Q: What surface of the target does this nanobody cover?

A: A mostly helical face of a histidine kinase/HSP90-like ATPase domain-containing protein from an Acidimicrobiaceae bacterium, where acidic side chains lie beside hydrophobic ones.

Q: Here is the target: MMSPPPTAAVPDEAVVVSVPADPAYFRVLRLTAAVVAGELLDVEAVEDAQIGVEEAASILLDAGPTGRVEAAFWCSNERLCVRLYSETGPVADAADDFRRTILSAVVDSVAIDHDAGATTVEFDKSA

And the starting nanobody: EVQLVESGGGLVQPGGSLRLSCAASGRTLSDYLVAWFRQAPGQEREFVAGIIGLNGKTLYADSVRGRFTNSRDNSKNTLYLQMNSLRAEDTAVYYCAAEEIFGPRRSSGLGGFDYWGQGTLVTVSS

Predicted starting complex, target first:
């Protein structure tokens, strides 16, 4: 069952993090995902979600970010939900096909949108 | 540091099969995404198949799904690519490559793969 809203409103309880668009800071995003998932996800699902965060962040890097990576993490309907966003330049074709393939293998749903000079990657993961 | 050595390439007729091996040394593959890429003359290198070392999940490009099977033997630290129903368009040099699942990365599609083998040639021809 998939119910991936393409752009969900970020709820008030979401943990929001802003980091430089630099791989050195992606561990902050992965650790945040693990903390927000809490006891909702088992160990394997948390590991999958952390891989998902790494791949989502890499998709943003490939899109040529011109700003910071903004991330939101929350739980809804027994799922960890993650949204990453950055202002980006023009996106090279197909550069993210490989990363999207990895992301889709580890999480339940994926939405990637590039519009108006920004790229958004959203995913969710259940146990 | 991980070192990768491919083997198993050769000449095969259309419809035939080959099995490629990628032997890894230096580090266990469990920390890596390990993948096969191929490059035909005059073309860009393209993803073929991969295995996420942490959870064992396999990945396939659409062009090979159903024909190629990726697997690994952790006791031998080796990745295998079984290629069936080969076609002329599968002719390429096949590379094994690895990237750390959570390692530092530079932006660019394949730029995260820090470790590459030397490649093994597969020729599918009548």
């Amino acid at each position: 069952m998939m119910s991936p809203p393409p752009t969900a409103a970020v709820p008030d309880e979401a943990v929001v993090v802003s980091v430089p668009a630099d791989p050195a800071y992606f561990r902050v995003l992965r650790l945040t995902a693990a903390v927000v998932a809490g006891e909702l996800l088992d160990v394997e699902a948390v590991e999958d979600a952390q891989i998902g965060v790494e791949e989502a962040a890499s998709i943003l890097l490939d899109a040529g970010p011109t700003g910071r990576v903004e991330a939101a993490f929350w739980c809804s309907n027994e799922r960890l939900c993650v949204r990453l966003y950055s202002e980006t330049g023009p996106v090279a074709d197909a550069a993210d096909d490989f990363r999207r393939t990895i992301l889709s293998a580890v999480v339940d749903s994926v939405a990637i949108d590039h519009d108006a000079g920004a790229t958004t990657v959203e995913f969710d993961k259940s146990a | 540091e991980v070192q990768l050595v491919e083997s198993g390439g050769g000449l095969v007729q259309p419809g035939g099969s080959l099995r490629l091996s990628c032997a890894a040394s230096g580090r266990t593959l469990s920390d890596y995404l390990v993948a096969w890429f191929r490059q035909a003359p005059g073309q860009e290198r393209e993803f073929v198949a991969g295995i996420i070392g942490l959870n064992g999940k396999t990945l396939y490009a659409d062009s090979v799904r159903g024909r190629f099977t990726n697997s690994r033997d952790n006791s031998k630290n080796t990745l295998y690519l079984q290629m069936n129903s080969l076609r002329a368009e599968d002719t390429a040099v096949y590379y094994c490559a690895a990237e750390e699942i959570f390692g530092p990365r530079r932006s660019s599609g394949l730029g995260g793969f820090d470790y590459w083998g030397q490649g093994t040639l597969v020729t599918v021809s009548s």

How should I read the results?

A: Every structure and binding outcome is a computed prediction, not a measurement. Numbering runs sequentially along each chain, with no antibody scheme. Edits are always in the binder, and each step is compared with the working design, the best so far.

Q: I'm tempted to drop L54R/G112S. Would that mean missing a better binder?

A: Yes, keep it; predicted binding improves. In CDR2, arginine preserves leucine's packing against target E47 and adds a salt bridge. In CDR3, serine hydrogen-bonds to target R99, which glycine only grazed. Either could explain the gain, and both enter the working design.

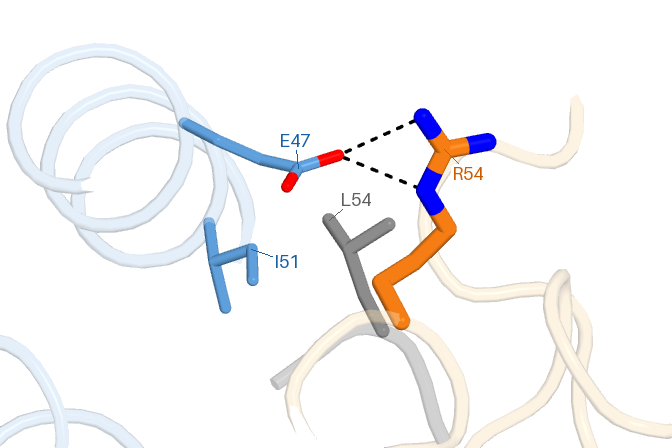
L54R near target E47 and I51, with the old side chain gray, the new one orange and target residues blue. Dashes in these pictures mark polar contacts in a single prediction; the text follows the consensus of the predictions, so the two can differ.

Q: Should I52F/S112G go into affinity maturation?

A: Optional; predicted binding seems unaffected. The larger CDR2 side chain packs against target I51 and V106, which isoleucine only brushed, but glycine gives up serine's bond to target R99. Gains and losses may cancel. The working design stays.

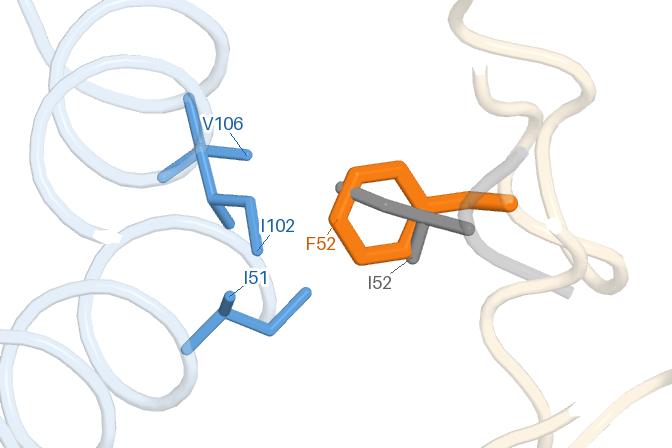
I52F with target I51, I102 and V106.

Q: Does N55R/F102P hold the target more tightly?

A: Seemingly not; its modelled grip loosens. In CDR2, arginine trades a hydrogen bond to target D48 for salt bridges with D42, E44 and D48, though it nears positive K125. In CDR3, phenylalanine lay across target R30, Q50, I51 and E54, while proline reaches only R30. That lost packing may outweigh the charge pairs.

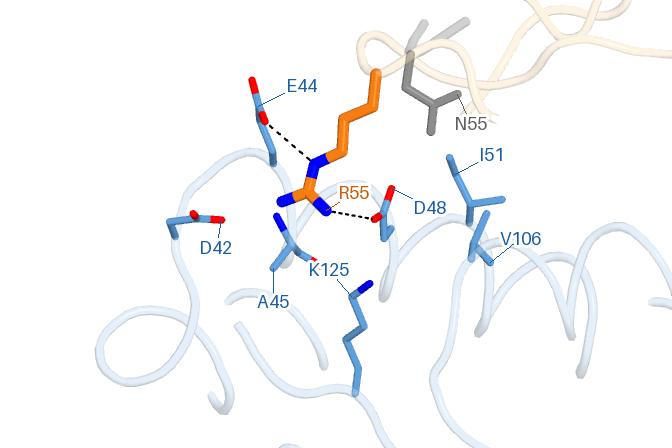
N55R with target D42, E44, D48 and K125.

Q: Would skipping I101R/S107M, both in CDR3, cost me a better binder?

A: No, drop it; predicted binding declines. Arginine exchanges isoleucine's packing on target I51 for a salt bridge with E55, and binder G109 loses its backbone bond to target D62. Position 107 makes no steady contact either way. An added charge pair evidently guarantees nothing.

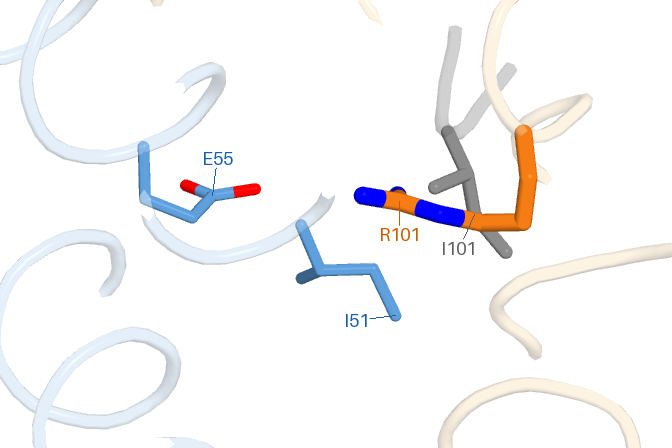
I101R with target I51 and E55.

Q: Does G103S/R106H merit a place in maturation?

A: Optional; computed binding is similar. Position 103 stays at the interface's fringe. Histidine packs against target P23, S58 and L61 and hydrogen-bonds to D62, where arginine had no steady partner. But binder S108 and G109 lose their contacts with target D62, perhaps an even trade. Neither edit is kept.

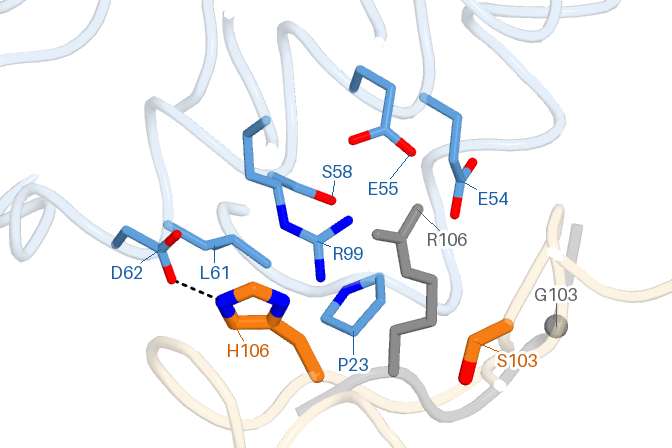
R106H and G103S with target P23, E54, S58, L61 and D62.

Q: Does L33I, in CDR1, tighten the hold?

A: Seemingly not; the predicted grip stays similar. Isoleucine keeps leucine's packing on target I102 and also meets F98. Both are hydrophobic and equal in size, so a neutral result is plausible. L33 stays.

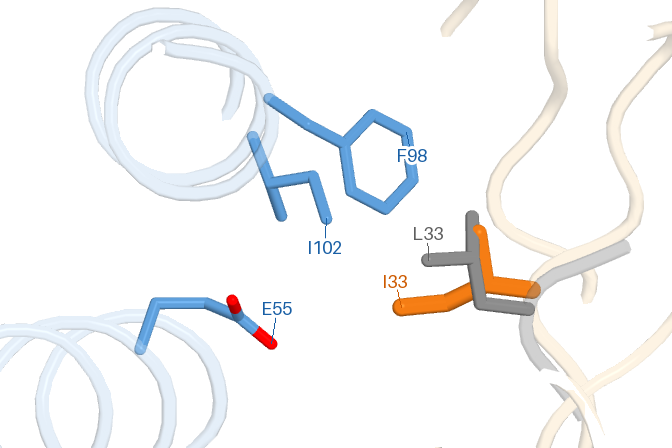
L33I with target F98 and I102.

Q: If I leave out E99M/F113W, in CDR3, do I miss an improvement?

A: Yes, keep it; it is predicted to bind better. Glutamate formed a salt bridge with target R99 but sat near negative E55. Methionine gives up both and packs on target F98, which tryptophan contacts as phenylalanine did. Less repulsion and more hydrophobic cover probably help, though the edits' shares can't be separated. Both join the working design.

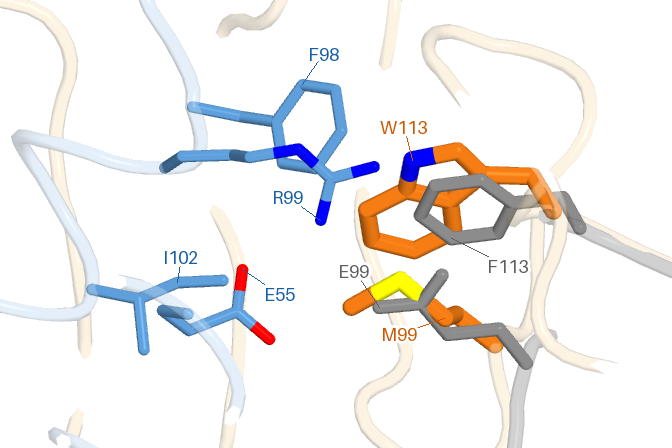
E99M and F113W with target E55, F98, R99 and I102.

Q: Should I101L go into the maturation round?

A: Optional; binding seems unchanged in the model. Leucine loses the packing on target I51 and merely skims E54. That contact thus looks dispensable, and its loss alone is unlikely to explain the I101R/S107M result. I101 stays.

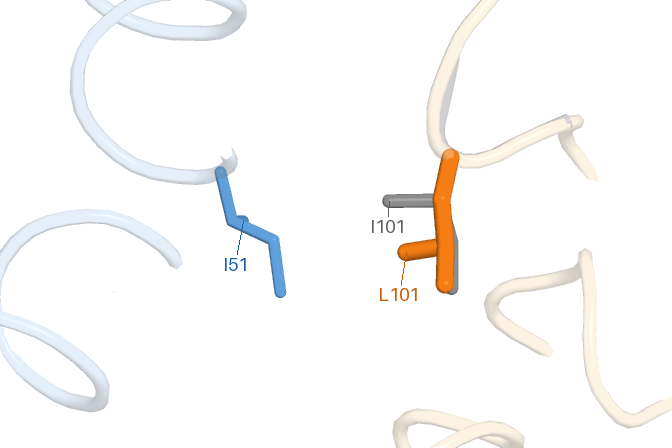
I101L with target I51.

Q: Does F102Q/G103S grip more firmly?

A: Seemingly not; the predicted grip loosens sharply. Glutamine hardly reaches target R30 and abandons the ring's packing on Q50, I51 and E54. Serine loses glycine's faint touch on target E54. Since G103S was tolerated in another pairing, the missing ring is the likelier cause.

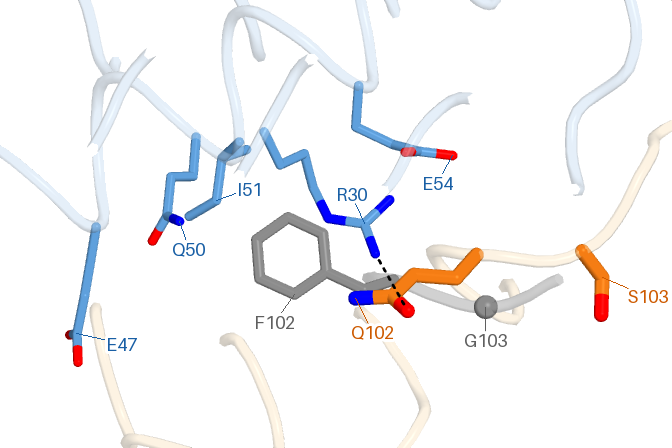
F102Q and G103S with target R30, Q50, I51 and E54.

Q: I'm tempted to drop K57H/R106H. Would I lose a better binder?

A: No; predicted binding falls. In CDR2, histidine replaces lysine's salt bridge to target D48 with a hydrogen bond to the A105 backbone. In this working design, binder R106 forms salt bridges with target E54 and E55, whereas H106 finds no steady partner. R106H may therefore cost more now than when the arginine was unengaged.

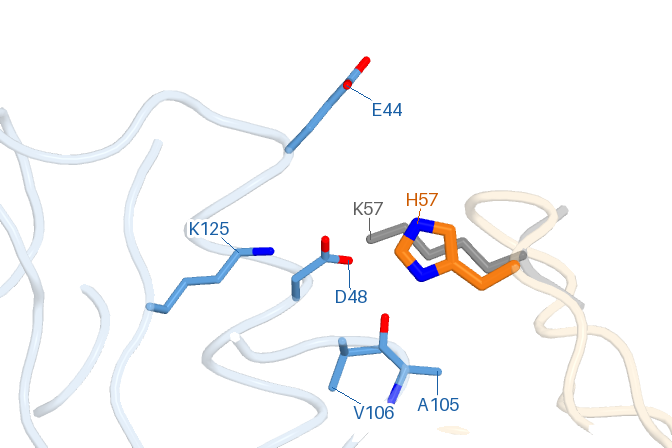
K57H with target D48, A105 and K125.

Q: Is P104G/G109P, in CDR3, one for maturation?

A: No; it seems to undermine predicted binding badly. Proline at 109 packs on target F98, but lacks the backbone NH that glycine can offer, and the bond to target D62 disappears. Position 104 goes from no steady contact to grazing target P23 and E54. That bond was also lost in neutral steps, so altered loop shape may matter more.

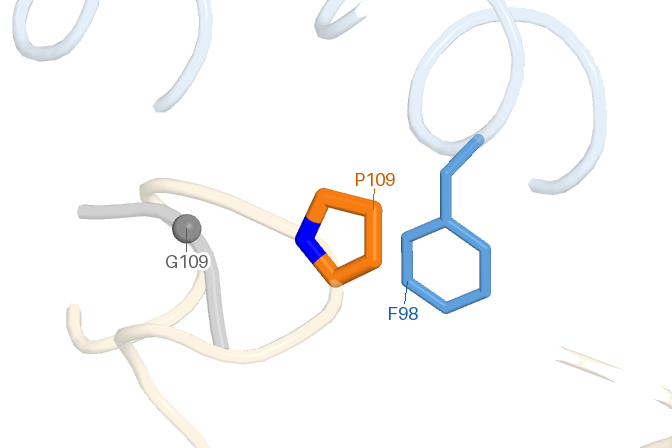
G109P beside target F98, with the old binder laid onto the new pose.

Q: Does L59Q/F102Y hold on more tightly?

A: Seemingly not; the computed hold weakens. In CDR2, glutamine still meets target A105 but shifts from I102 to T101. Tyrosine keeps phenylalanine's partners. Losing leucine's hydrophobic fit could be responsible, though the added hydroxyl can't be excluded.

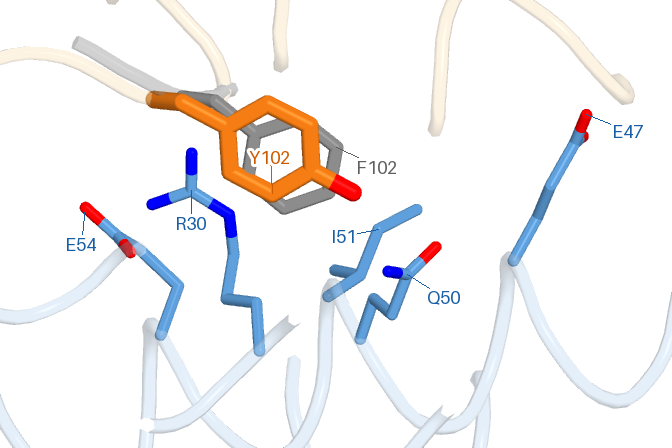
F102Y with target R30, Q50, I51 and E54.

Q: Would discarding P104Y/S112Y mean missing a better binder?

A: No, drop it; predicted binding falls steeply. Y104 packs on target P23, F26, S58, L61 and R99 and hydrogen-bonds to D62, where proline had no steady contact. Y112 replaces serine's bond to target R99 with packing on F98 and R99. However, the pose shifts, and binder F47, S108 and G109 lose contacts. The rings may fit only by displacing the binder.

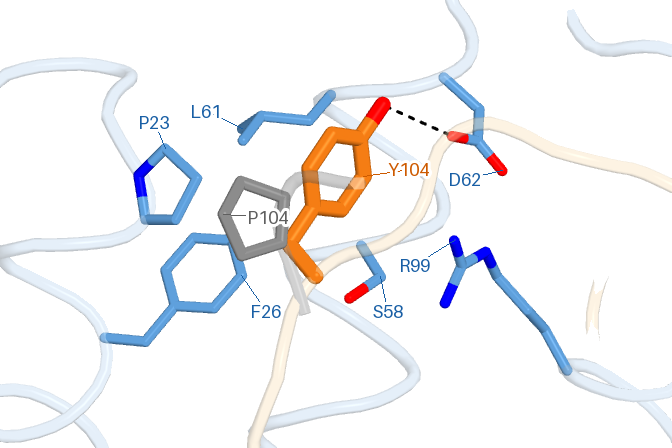
P104Y with target P23, F26, S58, L61, D62 and R99, the old binder laid onto the new pose.

Q: Should R106Y/L110F, in CDR3, go forward to maturation?

A: No; it seems to weaken modelled binding. Tyrosine forfeits the salt bridges to target E54 and E55 and only brushes P23. Phenylalanine packs on target F98, as leucine did. The pose moves, and binder F102 slips off target R30 and I51, which may compound the lost charge pairing.

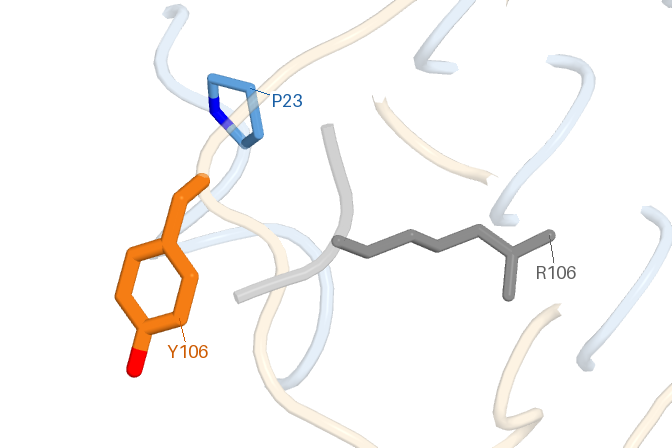
R106Y near target P23, with the old binder laid onto the new pose.

Q: Does P104I give a firmer hold?

A: Seemingly not; the predicted hold is about the same. Isoleucine just grazes target P23 and A24, where proline had no steady partner. Proline itself seems inessential here, pointing toward G109P, or glycine's flexibility, in the P104G/G109P result. P104 stays.

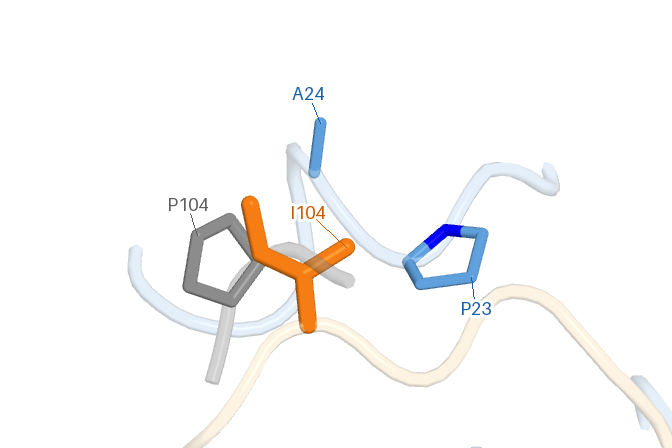
P104I with target P23 and A24.

Q: Can I leave out L33I on the current working design without missing anything?

A: No, keep it; this time predicted binding improves. Both side chains pack on target I102, and binder L59 regains packing on target T101, lost with E99M/F113W. The contacts explain little, but those intervening edits may have changed which shape fits best. I33 enters the working design.

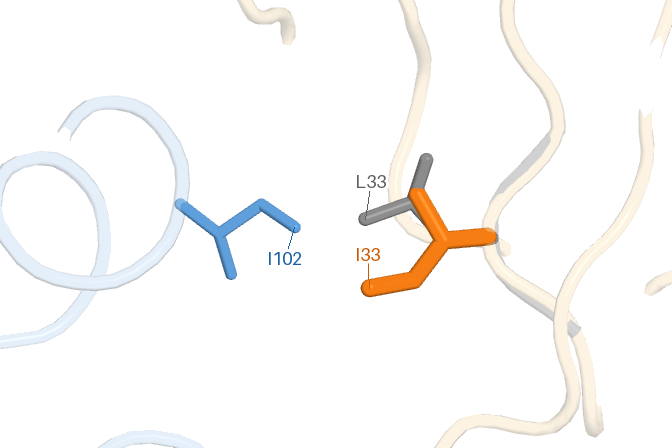
L33I with target I102.

Q: Does F102W/R105Y belong in maturation?

A: No; it seems to damage predicted binding severely. Tryptophan keeps phenylalanine's partners. Tyrosine, replacing a CDR3 arginine with no steady contact here, packs on target P23, F26, S58 and L61 and hydrogen-bonds to D62. Binder G109 loses its backbone bonds to target D62 and R99, although neighbors form substitutes. The added bulk may distort the loop.

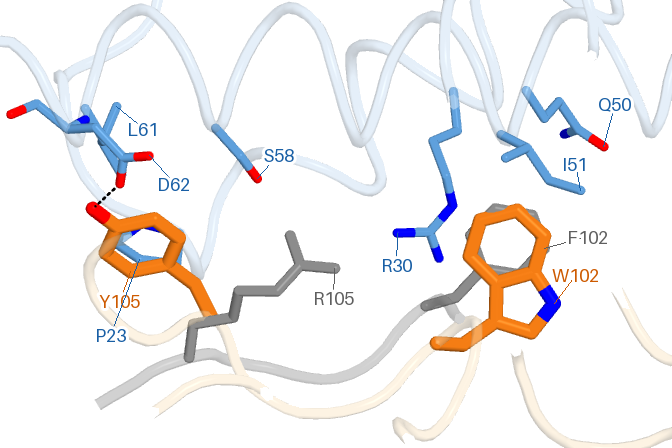
F102W and R105Y with target P23, R30, Q50, I51, S58, L61 and D62.

Q: Which design comes out best?

A: The one carrying L33I/L54R/E99M/G112S/F113W. It is predicted to bind far better than the start, with a confidently modelled interface.

Its sequence is: EVQLVESGGGLVQPGGSLRLSCAASGRTLSDYIVAWFRQAPGQEREFVAGIIGRNGKTLYADSVRGRFTNSRDNSKNTLYLQMNSLRAEDTAVYYCAAMEIFGPRRSSGLGSWDYWGQGTLVTVSS

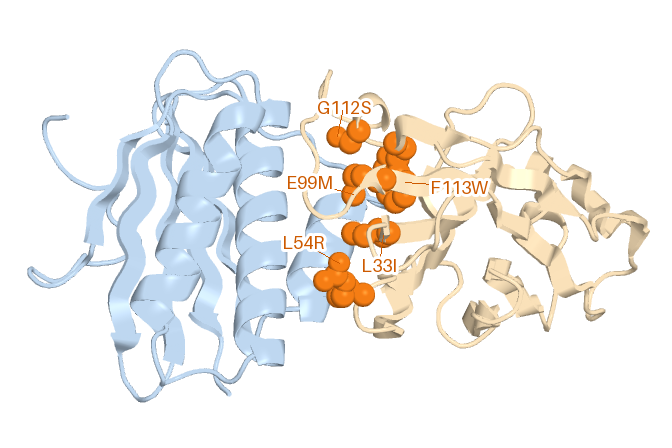
The final complex, with the target pale blue, the binder pale orange and side chains that differ from the start as orange spheres.

Q: What does this target want from a binder?

A: The predictions favor hydrophobic cover over target F98, T101 and I102, supplied by binder I33, F47, L59, M99, L110 and W113. They favor phenylalanine at binder 102, across target R30, Q50, I51 and E54; every replacement fared worse, though always alongside another edit. Positive side chains at binder 54 and 57 suit target E47 and D48, with N55 adding a hydrogen bond. Small residues at binder 109 and 112 suit hydrogen bonding to target D62 and R99.

The predictions argue against paired edits that crowd or reshape CDR3, such as those bringing tyrosine to 104 or 105 or proline to 109, and against trading established packing for extra salt bridges.